The target was recombination protein NinB from Morganellaceae, possibly a single domain of it.

Target sequence: MEADFLFHESTKNTAWQHLKEVLATNQPHRIIIKPWKSNRSLSQNSLMWMWNDDISKAVNKISTEHLSKDEIHEYLKELFCPVKTISVMGVVREVKSTKLLDADEMTFYLRRVEVWCVDRGIKIRIPENSDYHRRRLDNE

Starting minibinder sequence: MPSPEERRRFAEARRQAEEFIRRYPGLSPEERRRLLRKARIFAYLGGGIHIENLPEFERFLRQ

Folding the sequences together gives this model.
Amino acid sequence: MEADFLFHESTKNTAWQHLKEVLATNQPHRIIIKPWKSNRSLSQNSLMWMWNDDISKAVNKISTEHLSKDEIHEYLKELFCPVKTISVMGVVREVKSTKLLDADEMTFYLRRVEVWCVDRGIKIRIPENSDYHRRRLDNE
Amino acid sequence: MPSPEERRRFAEARRQAEEFIRRYPGLSPEERRRLLRKARIFAYLGGGIHIENLPEFERFLRQ
Repeated sequence: MEADFLFHESTKNTAWQHLKEVLATNQPHRIIIKPWKSNRSLSQNSLMWMWNDDISKAVNKISTEHLSKDEIHEYLKELFCPVKTISVMGVVREVKSTKLLDADEMTFYLRRVEVWCVDRGIKIRIPENSDYHRRRLDNE
Repeated sequence: MPSPEERRRFAEARRQAEEFIRRYPGLSPEERRRLLRKARIFAYLGGGIHIENLPEFERFLRQ
């Protein structure tokens, strides 16, 4: 993940040297050029972990025990994550894993977590540049 | 810093979790500690362990 560099008038010679090295391999390559000012959206998975951290901090302000973001994650999965079936070494198992959710399922999961937080007065962040934010607007 | 009300809520969640886990036979000491921790988390975050949420609680313990 490493041919990610600033392409600018001041760096063009360096970029050209890199391209020449790639050409010397005589192998086809894919080049992806993106605007430097990052407009990468915050993924739903990253937002989920941001929220787990926000929830952990909020709960820990009132808790006599420290609840980690991982423990919050396990609890919220039980409440809101749909069950998926997987095969592990030929044995069928039912699991709740957010890694198995498609984008629409993740949006639904996050919406339930958001409602859960609102009901409890827990403040979570919803960045305008997040995939979740955009998906909420499209579905409303 | 927990208020007196919050301390009471945590103490109740702890007591409820201990009562529930006491009924589980055949637990190793490590399993008992793990399940007790999970039961306390569920009771605290879910506002207790009740007949209405017992299926969710038991699934959470089995995770």

All structures and binding outcomes described here were computed, not measured.

The first trial, F42Q, replaced a phenylalanine in the binder's second helix that packed against target Tyr75. The variant was dropped because it was predicted to bind worse than the starting design, which remained the incumbent. No reliable bound arrangement emerged. Polar, flexible glutamine was probably a poor substitute for a nonpolar ring against the tyrosine.

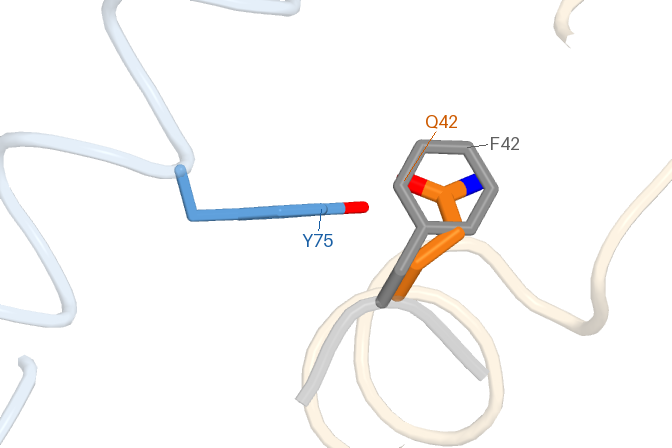
F42Q near target Tyr75, with the old side chain in gray, the new one in orange and target residues in blue. Dashes in these pictures mark polar contacts in a single prediction; the description keeps to bonds found in a majority of the models.

I41H altered the neighboring binder residue, which lay against target Leu67 and Glu71. Its predicted consequence for complex formation was a loss, and the incumbent stood. The variant could not be placed on the target with confidence. A polar imidazole ring may have fitted badly where a branched aliphatic group had sat.

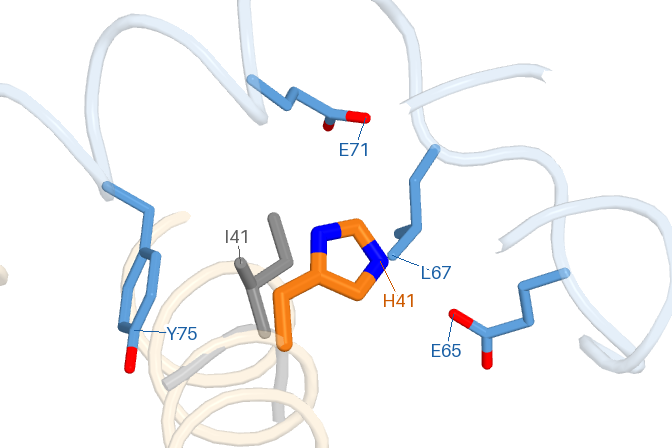
I41H laid onto the earlier design's pose, near target Glu65, Leu67, Glu71 and Tyr75.

L45A shortened a leucine in the binder's second helix that contacted target Val59, Leu67, Ile72 and Tyr75. Against the incumbent, the computed outcome was negative, so leucine stayed. The binding geometry became uncertain, probably because a methyl group left this hydrophobic patch largely unfilled.

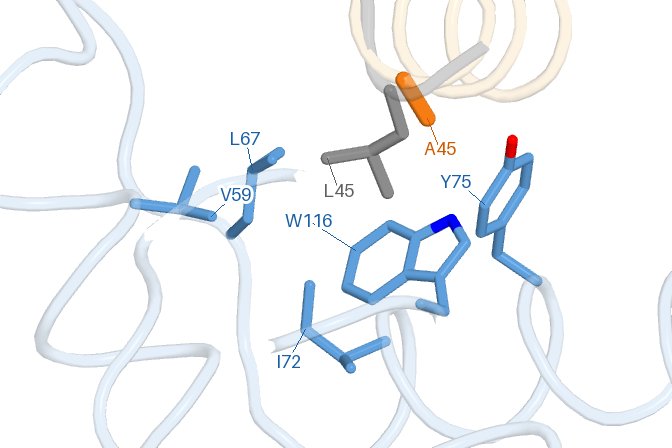
L45A laid onto the earlier design's pose, near target Val59, Leu67, Ile72, Tyr75 and Trp116.

E56Q neutralized a glutamate in the binder's third helix that only grazed target Glu78. The variant was predicted to bind better and became the incumbent. Gln56 hydrogen-bonded to the backbone of target Glu78 and packed against that residue and Leu79. Relief of repulsion between two carboxylates was a likely source of the gain.

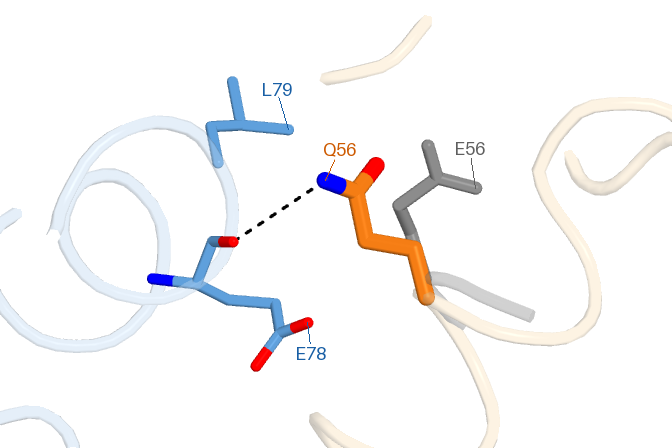
E56Q beside target Glu78 and Leu79.

Y44F removed the hydroxyl from a tyrosine in the binder's second helix that lightly brushed target Val59, Ile62, Ser63 and Leu67. It made essentially no difference to predicted complex formation and was not adopted. Phe44 rested on target Ile62. The hydroxyl apparently contributed little.

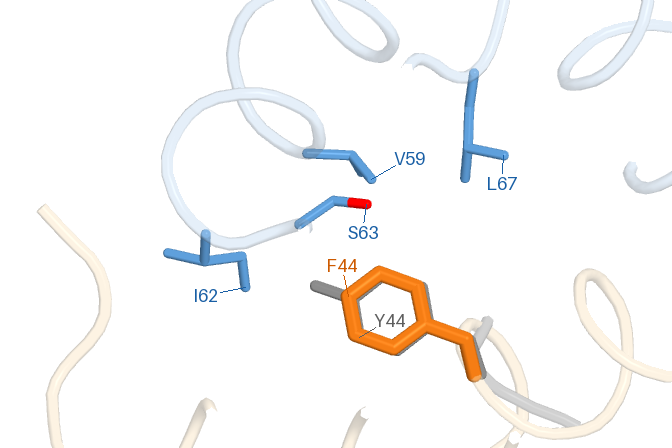
Y44F among target Val59, Ile62, Ser63 and Leu67.

L35E/H50D changed one binder residue in the second helix and one in the following loop, neither in steady contact with the target. The computed outcome was strongly negative, and the incumbent was retained. No dependable model of the complex resulted, and direct contacts did not explain why. Added negative charge facing a glutamate-rich site, or a disturbed binder fold, could have been responsible, but the two replacements were not separated.

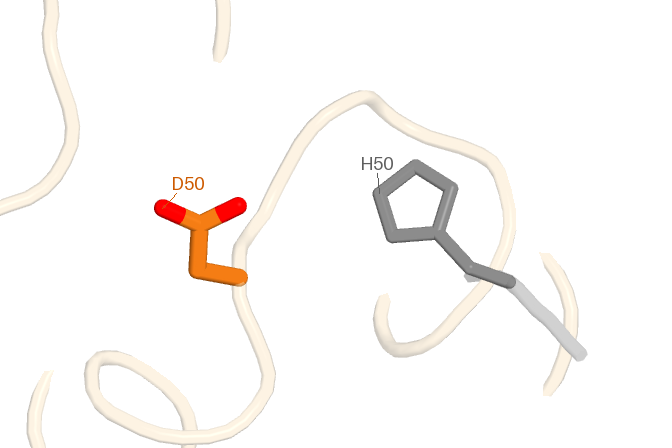
H50D laid onto the earlier design's pose, with no target residue close enough to be drawn.

R59E/F60Y altered the binder's third helix. Arg59 lay against target Glu78 and near the like-charged Lys96, while Phe60 packed on target Glu74, Tyr75 and Glu78. The variant was predicted to bind worse and was discarded. Glu59 put a negative charge next to target Glu78, and Tyr60 kept the Tyr75 and Glu78 contacts but lost Glu74. The backbone hydrogen bond from binder Gly46 to target Tyr75 also disappeared, as did the packing of binder Gln56 on Glu78. Charge repulsion was plausible, although either replacement could have contributed.

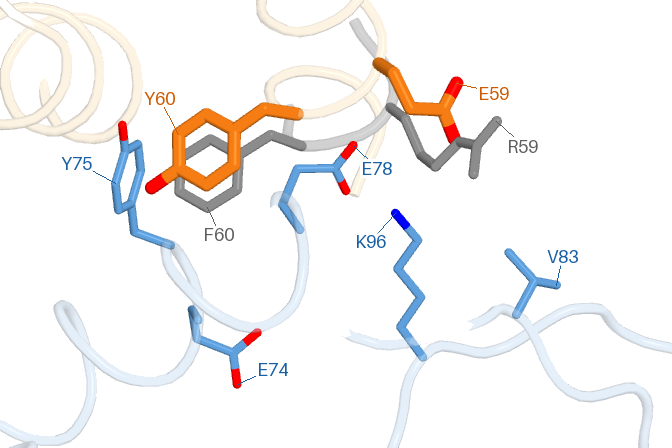
R59E/F60Y near target Glu74, Tyr75, Glu78, Val83 and Lys96.

F42Y added a hydroxyl to the binder ring that contacted target Tyr75. The predicted effect on complex formation was a loss, so phenylalanine was kept. The variant had no well-defined position on the target. Aromatic character alone seemed insufficient here, perhaps because the hydroxyl was crowded or lacked a partner.

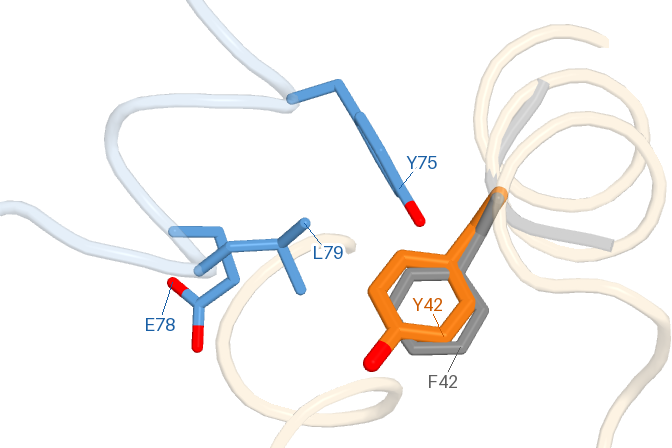
F42Y near target Tyr75, Glu78 and Leu79.

Q56M replaced the binder glutamine that packed on target Glu78 and Leu79 and hydrogen-bonded to the Glu78 backbone. Computed binding was level with the incumbent, which stayed. Met56 preserved the packing without the hydrogen bond, suggesting that this bond was dispensable.

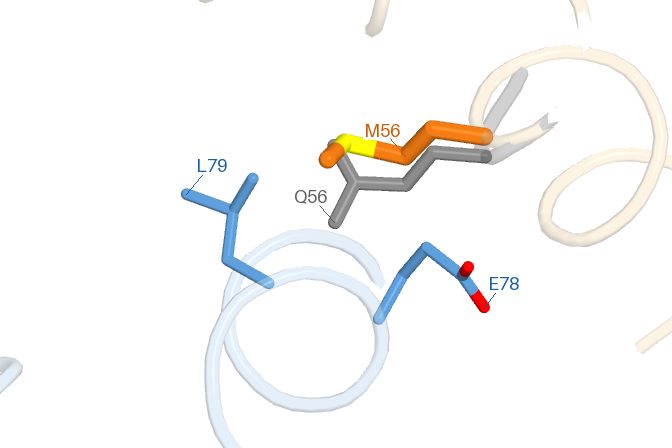
Q56M beside target Glu78 and Leu79.

I41V trimmed one carbon from the binder isoleucine that touched target Leu67 and Glu71. The variant was kept as the new incumbent, with better predicted binding. Val41 packed only on target Glu71, so the contacts did not account for the gain. Together with the histidine result, this suggested a tight space suited to a small aliphatic group.

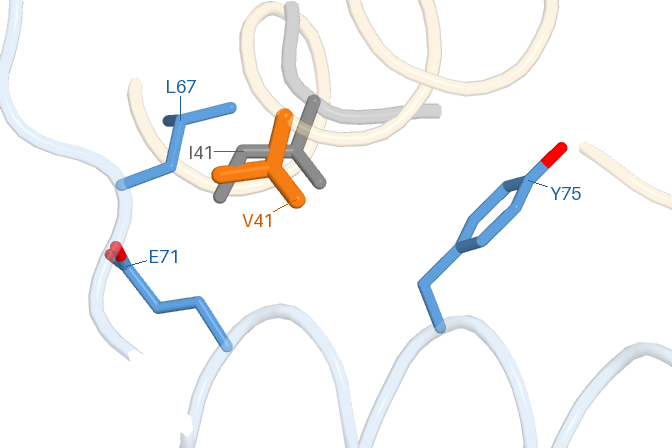
I41V near target Leu67, Glu71 and Tyr75.

Y44I replaced the binder tyrosine that now lay against target Leu67. The modelled consequence was a gain in complex formation, and the replacement was carried forward. Ile44 packed on target Glu65. Elsewhere, binder Leu45 reached target Trp116 and binder Arg14 hydrogen-bonded to the backbone of target Ser63, while binder Arg40 lost its salt bridge to Glu65. Because phenylalanine had been neutral, removing the bulky ring probably mattered, perhaps by letting the helix settle closer.

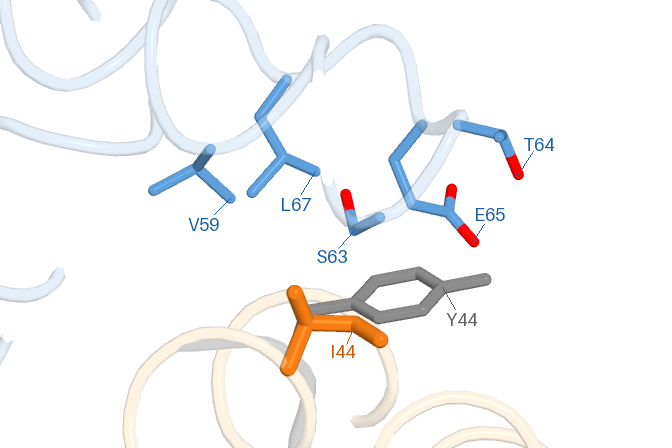
Y44I near target Val59, Ser63, Thr64, Glu65 and Leu67.

I49V/Q63N shortened two binder loop residues. Ile49 had no consistent target contact, and the terminal Gln63 skimmed target Glu74 and Glu78. The computed outcome was negative, leaving the incumbent in place. Val49 still made no steady contact, Asn63 hydrogen-bonded to target Glu78, and binder Arg40 regained its salt bridge to Glu65. However, binder Phe10 and Arg14 lost their contacts with target Ser63. A shifted first helix may have outweighed the new bonds, but neither replacement could be singled out.

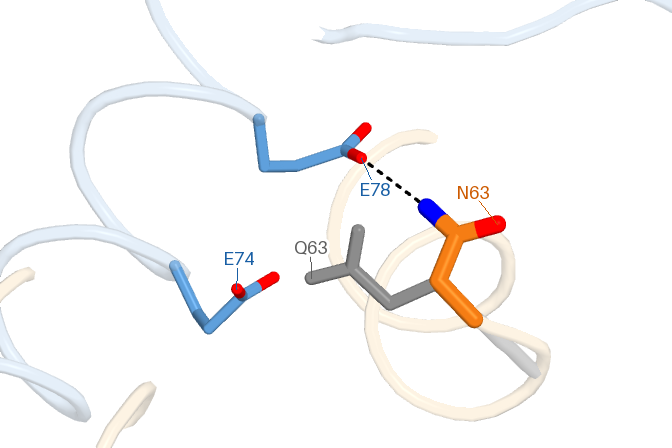
Q63N near target Glu74 and Glu78.

F42W enlarged the binder ring that rested on target Tyr75. The variant was set aside with weaker predicted binding. Trp42 touched both Tyr75 and Glu78 of the target, and the binder regained the Arg40 salt bridge to Glu65 and the Gln56 hydrogen bond to the Glu78 backbone. It lost the Arg14 bond to target Ser63 and the packing of Gln56 on target Leu79. With glutamine and tyrosine also disfavored, the site appeared to suit both the size and the nonpolar character of phenylalanine.

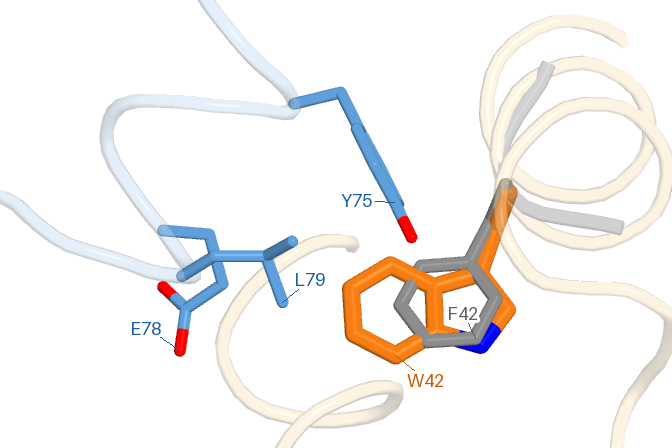
F42W near target Tyr75, Glu78 and Leu79.

L45P replaced the binder leucine that by then contacted target Val59, Leu67, Ile72, Tyr75 and Trp116. A large loss in complex formation was predicted, and leucine was retained. No credible bound structure was obtained. Like alanine, proline probably failed to fill the patch, and its lack of a backbone amide hydrogen may also have disrupted the helix.

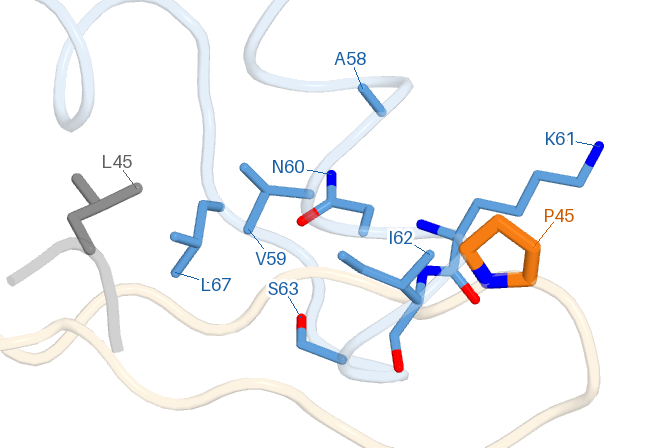
L45P laid onto the earlier design's pose, near target Val59, Ile62, Ser63 and Leu67.

F10L/Y24N changed Phe10 in the binder's first helix, which packed on target Ile62 and Ser63, and Tyr24, a binder loop residue without steady target contact. The computed outcome was positive, and both replacements entered the incumbent. Leu10 packed on target Glu65, while Asn24 remained uninvolved. Binder Pro2 moved from target Ile62 to Thr64, and binder Glu6 packed on and hydrogen-bonded to target Ser63. Binder Arg14 lost its hydrogen bond to Ser63 and a salt bridge to Glu65. The first helix seemed to have found a better seat along this target loop, although the contribution of each replacement was unresolved.

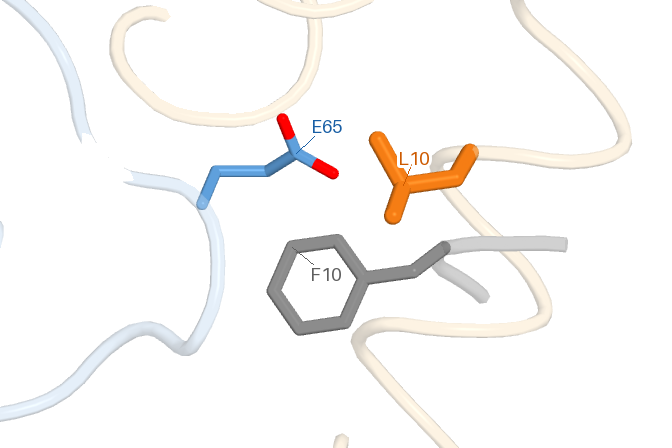
F10L near target Glu65, with the old binder laid onto the new pose.

M1F replaced the binder's first residue, which made only a glancing contact with target Thr64. The variant was predicted to bind far worse and was dropped. Its placement on the target was uncertain. So light an original contact did not explain the size of the loss, though a rigid ring might have crowded the target loop.

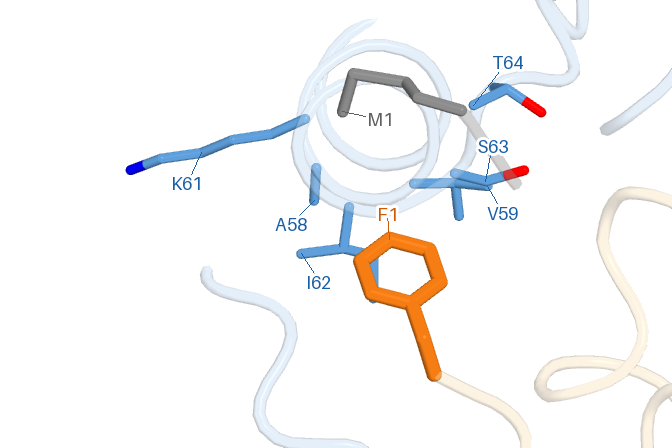
M1F laid onto the earlier design's pose, near target Val59, Ile62, Ser63 and Thr64.

Q56A truncated the binder glutamine that packed on target Glu78 and Leu79. Predicted complex formation was essentially unchanged, and glutamine stayed. Ala56 scarcely reached target Glu78. The similar performance of glutamine, methionine and alanine suggested that the earlier gain came mainly from removing the negative charge.

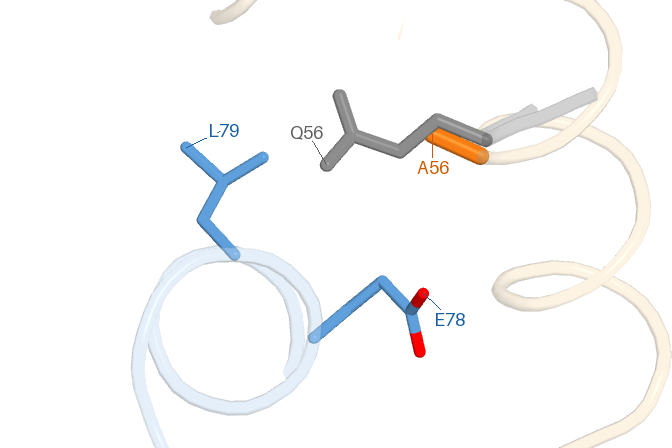
Q56A beside target Glu78 and Leu79.

The best design overall carried F10L/Y24N/I41V/Y44I/E56Q. It was predicted to bind far better than the starting design, with a confidently modelled interface.

Final sequence: MPSPEERRRLAEARRQAEEFIRRNPGLSPEERRRLLRKARVFAILGGGIHIENLPQFERFLRQ

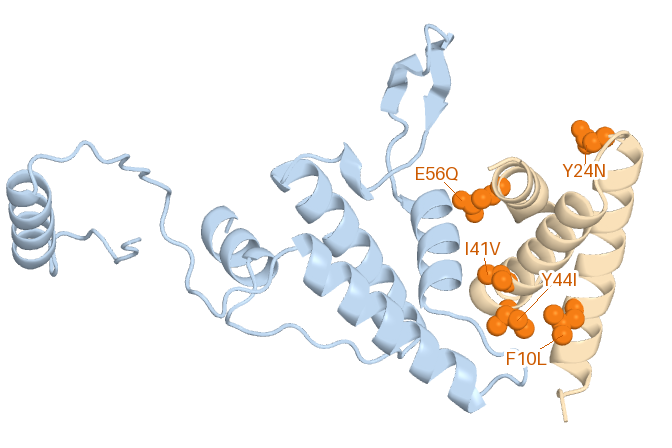
The final complex, with the target in pale blue, the binder in pale orange and side chains that differ from the start as orange spheres.

The predictions favored a nonpolar core on the binder's second helix: Leu45 filling the patch of target Val59, Leu67, Ile72 and Tyr75, Phe42 against Tyr75, and compact aliphatic residues at 41 and 44 beside target Glu65, Leu67 and Glu71. Binder Phe60 and the Gly46 backbone also engaged Tyr75. Around this core, binder Arg37 paired with target Glu65 and Glu71, Arg40 with Glu65, and Arg59 with Glu78, although none of these arginines was tested alone. An uncharged residue was preferred at binder position 56, and binder Pro2, Glu6 and Leu10 lined the target loop from Ser63 to Glu65.

The predictions disfavored alanine or proline at binder position 45, polar or larger side chains at 42, histidine at 41, phenylalanine at 1 and negative charge near target Glu78. The loss with L35E/H50D also argued for caution with acidic replacements outside the interface.